Side-chain replacements in a minibinder against a PqqD family protein

The target is a PqqD family protein from Paenibacillaceae.

Target sequence: MNHYIRKSSCETIVLDDETMILNPESLTITKISQVGGFCWSQLSAAQSVHTLSAAVQEHYGDTELSVEQDITEFLFDLLECGLIEAKE

Starting binder sequence: MLRLEILEGNRVKIYYDDKLIATLLVFGIEEEDLEEELEESAEAAEAFAKKNKNFKPIDVLLEFLKEFGKKAKRKGGIYFVIRLKELFQ

This is the structural model for those sequences.
Amino acid sequence: MNHYIRKSSCETIVLDDETMILNPESLTITKISQVGGFCWSQLSAAQSVHTLSAAVQEHYGDTELSVEQDITEFLFDLLECGLIEAKE
Amino acid sequence: MLRLEILEGNRVKIYYDDKLIATLLVFGIEEEDLEEELEESAEAAEAFAKKNKNFKPIDVLLEFLKEFGKKAKRKGGIYFVIRLKELFQ
Repeated sequence: MNHYIRKSSCETIVLDDETMILNPESLTITKISQVGGFCWSQLSAAQSVHTLSAAVQEHYGDTELSVEQDITEFLFDLLECGLIEAKE
Repeated sequence: MLRLEILEGNRVKIYYDDKLIATLLVFGIEEEDLEEELEESAEAAEAFAKKNKNFKPIDVLLEFLKEFGKKAKRKGGIYFVIRLKELFQ
């Protein structure tokens, strides 16, 4: 099972409940949703899809969606943007 | 002044005085709405910047991103990604 962690070189800026991620290696700024910002905060430690999904469900109390699928897609997008890395 | 070149796949080139300063990838706005939202944000940013007599191109870009960020809709948790050109920084 893969674990993911945000790259230590990235910096996080939170303004008015909006989260932006600065990656100085790629010179990019990425704006993410509030739920994405929560996930990003959890990714300061290594997380699997399971642990991250559980954290989201506990924090928001939402049971109606396939949270793991949504988290999987989000993690994939973060990987493609170079914001997180996979760990084993 | 800002000039926007909209490409397929919600990709946008951002120019200031004919120099490419950034590229933007937008996730949360439908293709048919993108041009209007971008132009509204660019117009607002330029109007705001004109109130400051000693503005720099980066100031206009940052105000554009602030205004545009209010419009972007969620898709997969990412609203947009912007890549800055090294020479602009």

All structures and effects on binding described here come from computational prediction, and none from experiment.

1. The binder replacement Glu37→Ala scores below the starting design and is not kept. Glu37 lies in the binder's first helix and has no lasting contact with the target, yet the candidate cannot be reliably placed. The contacts do not explain this loss.

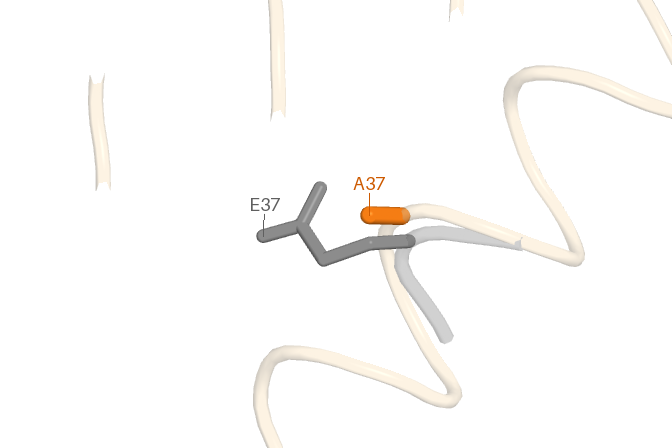
Glu37→Ala overlaid on the earlier pose, with the old side chain gray and the new one orange; target residues, blue in close-ups, are too distant to appear. Each close-up shows one of several predicted models, with close polar atoms joined by dashes; a bond that most other predictions lack is treated as absent in the text.

2. With Ile78→Asn/Val81→Thr/Ile82→His, predicted binding is greatly reduced, and the binding mode becomes uncertain. Binder loop residue Ile78 originally rests against target Thr30, Phe74 and Asp77. In the binder's fourth strand, Val81 touches target Thr28 and Thr30, while Ile82 meets target Ile29. Making all three more polar probably sacrifices nonpolar packing, although their effects cannot be separated.

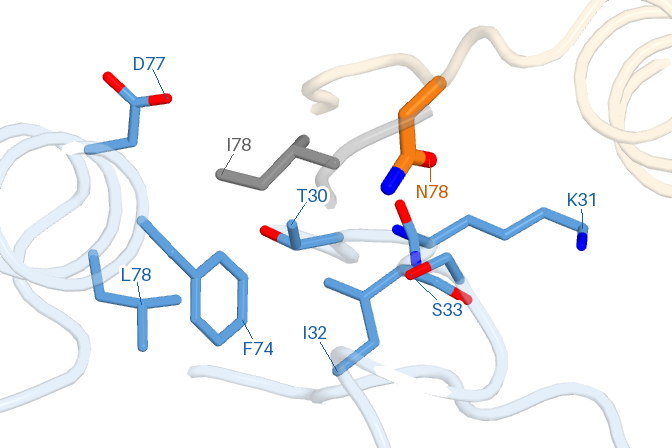
Ile78→Asn overlaid on the earlier pose, with target Thr30, Phe74, Asp77 and nearby residues.

3. Gly77→Ala/Tyr79→Phe/Phe80→Tyr is predicted to weaken binding sharply, leaving no dependable pose. In the starting binder, the Gly77 backbone hydrogen-bonds to target Ser33, and Tyr79 and Phe80 pair with the backbone of target Lys31. The aromatic replacements are conservative, so the loop may need glycine's conformational freedom, but that replacement is not isolated.

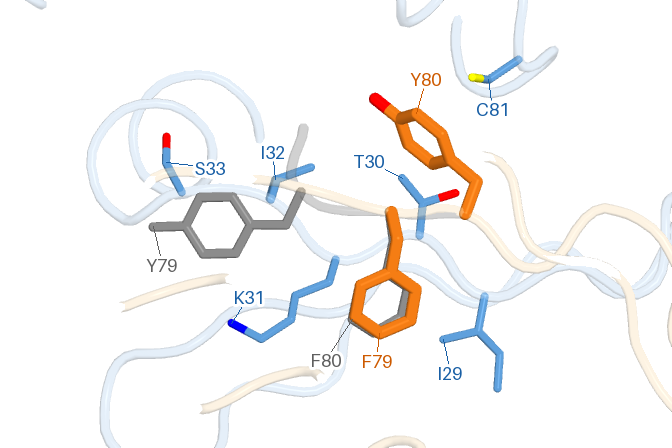
Tyr79→Phe/Phe80→Tyr overlaid on the earlier pose, beside target Ile29 to Ser33 and Cys81.

4. Lys71→Arg/Ile82→Ala scores far above the starting design and becomes the best design so far. Binder position 71, in the second helix, has no persistent target contact with either side chain. Ala82 gives up side-chain packing on target Ile29 but retains the backbone hydrogen bond, and binder Gly77 gains further hydrogen bonding to target Ser33. A smaller side chain may let the strands settle together, though Arg71 could also contribute.

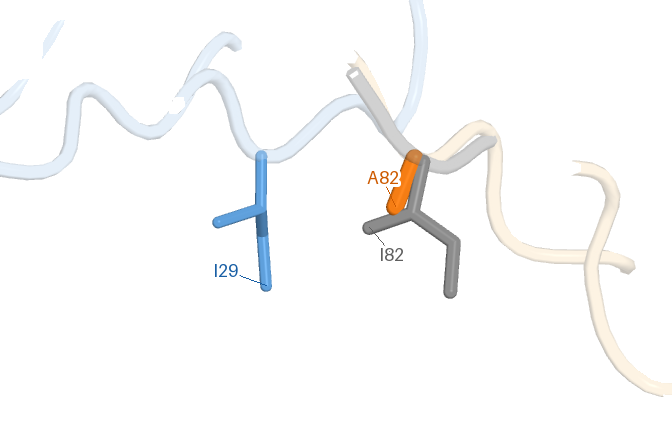
Ile82→Ala beside target Ile29.

5. Predicted binding is strongly reduced by Gly77→Gln/Tyr79→Leu/Phe80→Gln, and no reliable complex emerges. The candidate removes the glycine at target Ser33, the ring lying along target Lys31, Ile32 and Ser33, and the neighboring ring on Lys31. Any of these losses could unsettle the strand pairing.

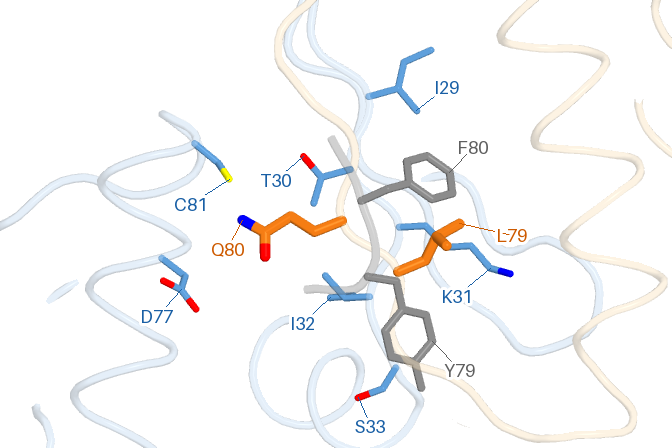
Tyr79→Leu/Phe80→Gln with target Ile29 to Ser33, Asp77 and Cys81.

6. The single replacement Ile78→Ala scores far below the best design so far. Binder Ile78 packs against target Thr30 and Asp77, whereas the alanine candidate has no well-defined placement. A methyl group appears too small to fill this space between the target's strand and helix.

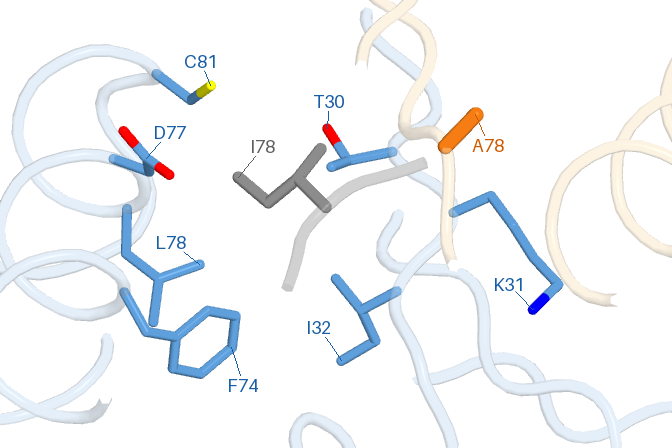
Ile78→Ala overlaid on the earlier pose, near target Thr30, Phe74 and Asp77, among others.

7. For Ile78→Thr/Ala82→Tyr, predicted binding is much reduced and the pose is again uncertain. Threonine branches like isoleucine but offers less nonpolar surface to target Thr30 and Asp77. Tyrosine adds a large ring where alanine contacts target Ile29 only through the backbone. Underfilling one site and crowding the other are both plausible causes.

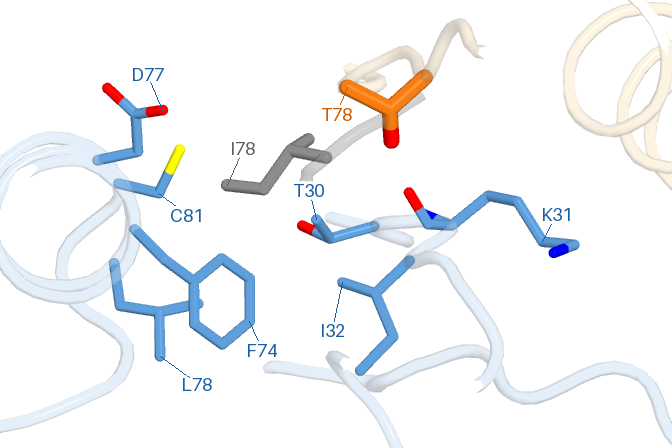
Ile78→Thr overlaid on the earlier pose, with target Thr30, Phe74, Asp77 and their neighbors.

8. Ile78→Tyr/Tyr79→Asp/Phe80→Tyr is predicted to weaken binding substantially. Binder Tyr78 trades the packing on target Thr30 and Asp77 for a backbone hydrogen bond to target Lys31. Asp79 forms a salt bridge with that lysine but loses its backbone pairing, while Tyr80 keeps the phenylalanine's contacts. The binder shifts, losing backbone pairing with target Ser33, packing by Val81 on target Thr28, and the hydrogen bond from Arg83 to target Ser26. The new polar contacts seem a poor exchange for the original alignment.

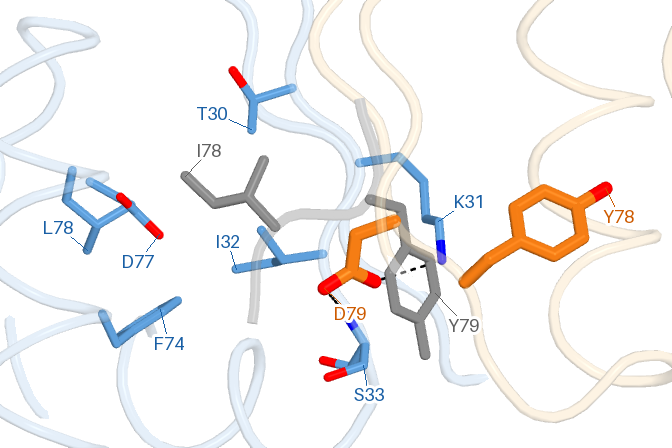
Ile78→Tyr/Tyr79→Asp with target residues including Thr30 to Ser33 and Asp77.

9. With Phe68→Leu, predicted binding is improved, and the replacement is carried forward. Neither side chain at this position in the binder's second helix holds a contact with the target, but nearby binder Lys66 now packs against target Asp16. The smaller residue may adjust how the helix sits.

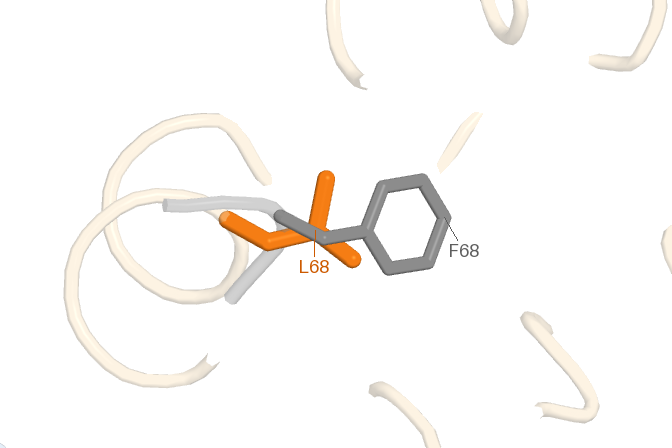
Phe68→Leu, with no target residue near enough to draw.

10. Asp33→Glu/Glu37→Ala/Glu63→Tyr scores above the best design so far and takes its place. These binder positions, two in the first helix and one in the second, make no consistent target contact before or after. The only new contact brings binder Glu67 near the like-charged target Asp16, which does not explain the gain. Glu37→Ala, unfavorable alone in the first candidate, is tolerated in this setting.

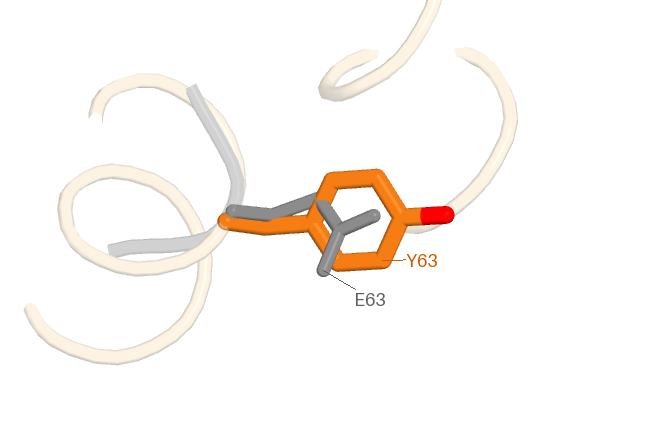
Glu63→Tyr, with no target residue in drawing range.

11. Phe80→Leu leaves predicted binding essentially unchanged and is not adopted. Like phenylalanine, leucine pairs with the backbone of target Lys31 and packs against that residue, while binder Leu62 gains contact with target Ile29. The nonpolar stretch of the lysine side chain apparently needs no aromatic partner here.

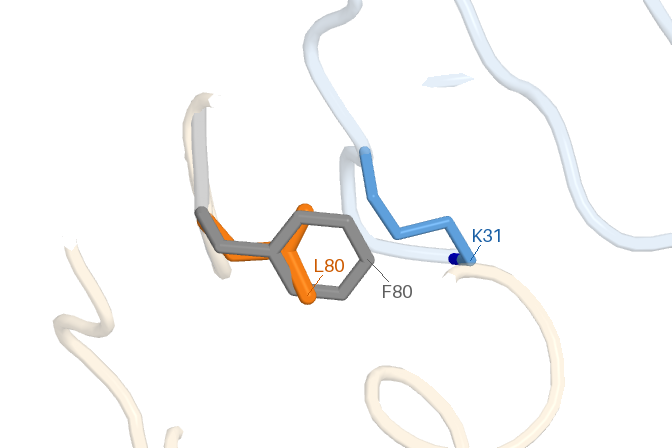
Phe80→Leu beside target Lys31.

12. Ala82→Leu is predicted to weaken binding markedly. Leucine keeps the backbone hydrogen bond and restores packing on target Ile29, but binder Lys70 loses its packing on target Glu18, and binder Glu67 moves away from target Asp16. The added bulk may displace the second helix, which supports the idea that position 82 favors a small residue.

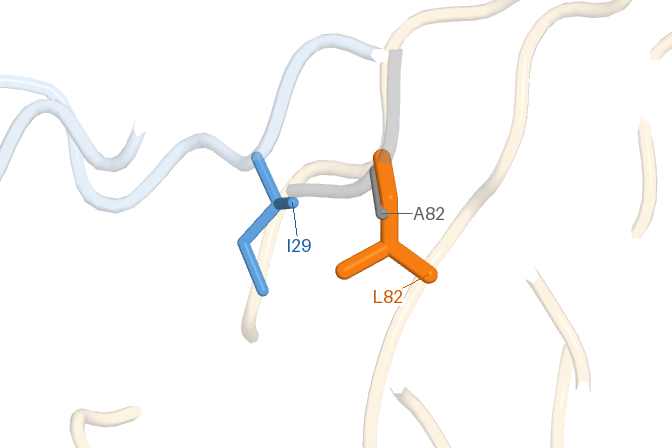
Ala82→Leu beside target Ile29.

13. The candidate Gly69→Trp scores far below the best design so far. Gly69, in the binder's second helix, only grazes target Glu18 and Lys31, whereas tryptophan packs against both. However, binder Leu65 loses its packing on target Ile29, and binder Lys66 no longer packs on target Leu15 and Asp16. The large ring probably wedges the helix away.

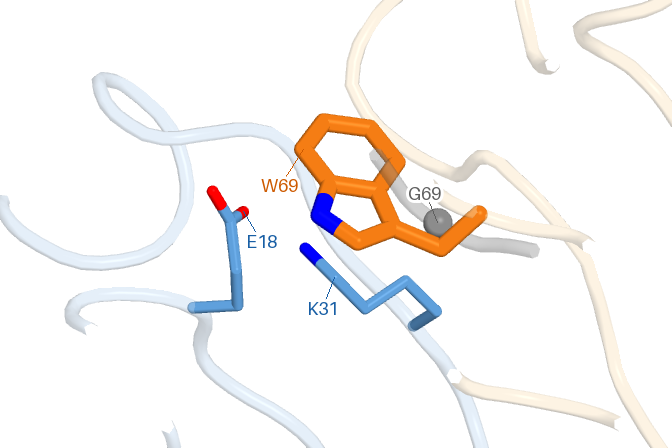
Gly69→Trp with target Glu18 and Lys31.

14. Under Lys66→His/Val81→Ser, predicted binding is sharply reduced. Binder Lys66 lies against target Leu15, Asp16 and Glu18 and forms a salt bridge with Asp16. The shorter, largely neutral histidine merely brushes target Lys31, and binder Leu65 and Lys70 also lose packing. Ser81 hydrogen-bonds to target Thr30 and touches target Cys81 but leaves target Thr28. Although binder Phe27 gains contact with target Asp77 and Cys81, this apparently cannot offset the losses, to which either replacement may contribute.

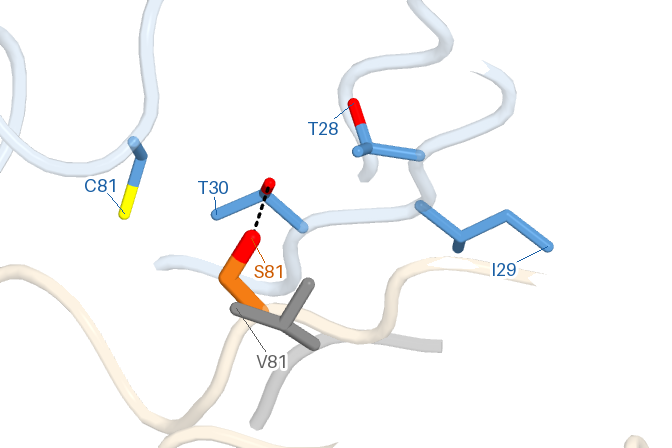
Val81→Ser with target Thr28, Ile29, Thr30 and Cys81.

15. Val81→Lys/Ala82→Val scores below the best design so far. Lysine reaches target Cys81 but abandons target Thr28 and Thr30, whose methyl groups likely suit the original valine. Val82 adds packing on target Ile29, while binder Tyr79 loses contact with target Ile32 and binder Arg83 loses its hydrogen bond to target Ser26. Either replacement could be disturbing the strand.

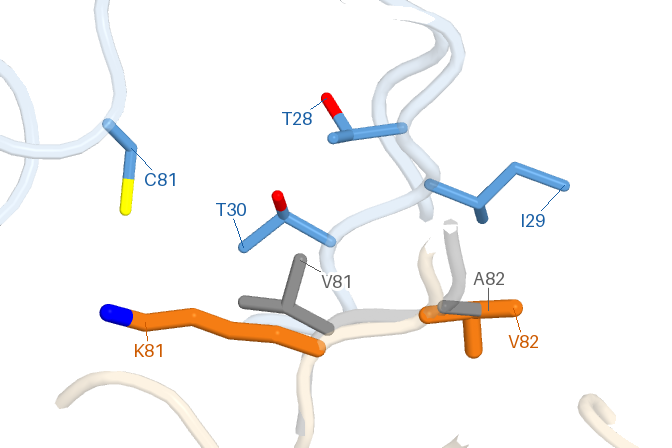
Val81→Lys/Ala82→Val with target Thr28, Ile29, Thr30 and Cys81.

16. Leu62→Met/Leu65→Lys/Gly76→Ala is predicted to weaken binding greatly, and the binder cannot be placed with confidence. Beforehand, binder Leu62 lightly touches target Ile13, Leu15, Met20 and Ile29, Leu65 packs on target Ile29, and loop residue Gly76 skims target Ser33. A charge against the nonpolar Ile29 is a likely penalty, though the other replacements may share responsibility.

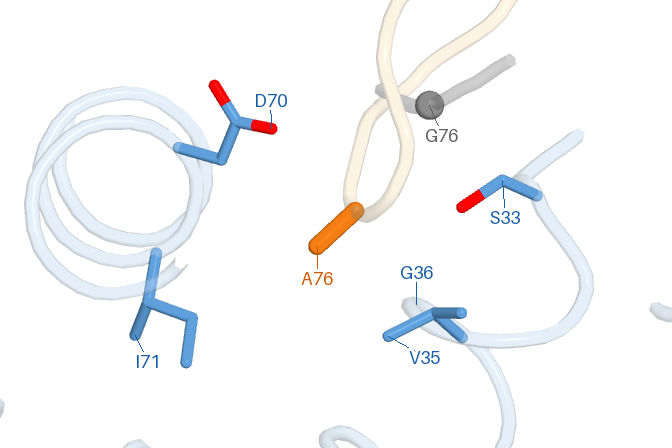
Gly76→Ala with target Ser33, Val35, Gly36, Asp70 and Ile71.

The best design overall is the tenth candidate, which carries Asp33→Glu/Glu37→Ala/Glu63→Tyr/Phe68→Leu/Lys71→Arg/Ile82→Ala. It scores far above the starting design, and its interface is predicted with confidence.

Final binder sequence: MLRLEILEGNRVKIYYDDKLIATLLVFGIEEEELEEALEESAEAAEAFAKKNKNFKPIDVLLYFLKELGKRAKRKGGIYFVARLKELFQ

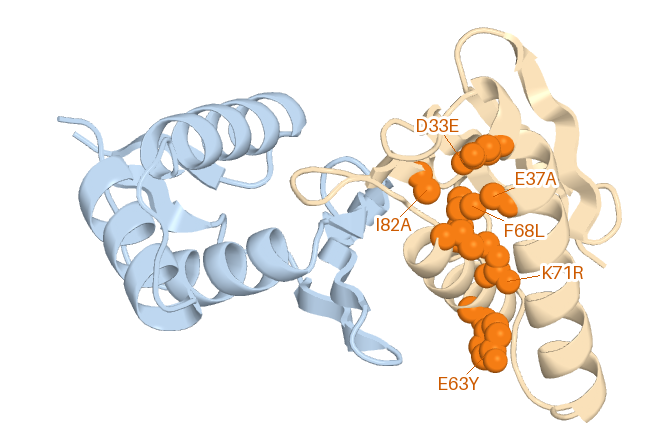
The final complex, with the target pale blue, the binder pale orange, and side chains that differ from the start as orange spheres.

The predictions favor a binder whose residues 77 to 84 run along target Ser26 to Ser33, held by backbone hydrogen bonds. Within this binder segment, they favor a substantial nonpolar side chain such as isoleucine at 78, valine at 81 against the target's threonines, and a small alanine at 82. Phenylalanine and leucine serve about equally at 80. Gly77 and Tyr79 are worth retaining, although neither is tested alone, as are Arg83 and Leu84, which contact target Ser26 to Ile29.

The binder's second helix supplies the other contact surface. Here the predictions favor nonpolar Leu65 against target Ile29, positively charged Lys66 and Lys70 facing target Asp16 and Glu18, and leucine over phenylalanine at 68. They disfavor bulk at binder positions 69 and 82, shrinking Ile78, and combinations that put polar or charged residues at 65, 78 or 81. Added contacts tend not to help when they cost the existing fit of the strand or helix.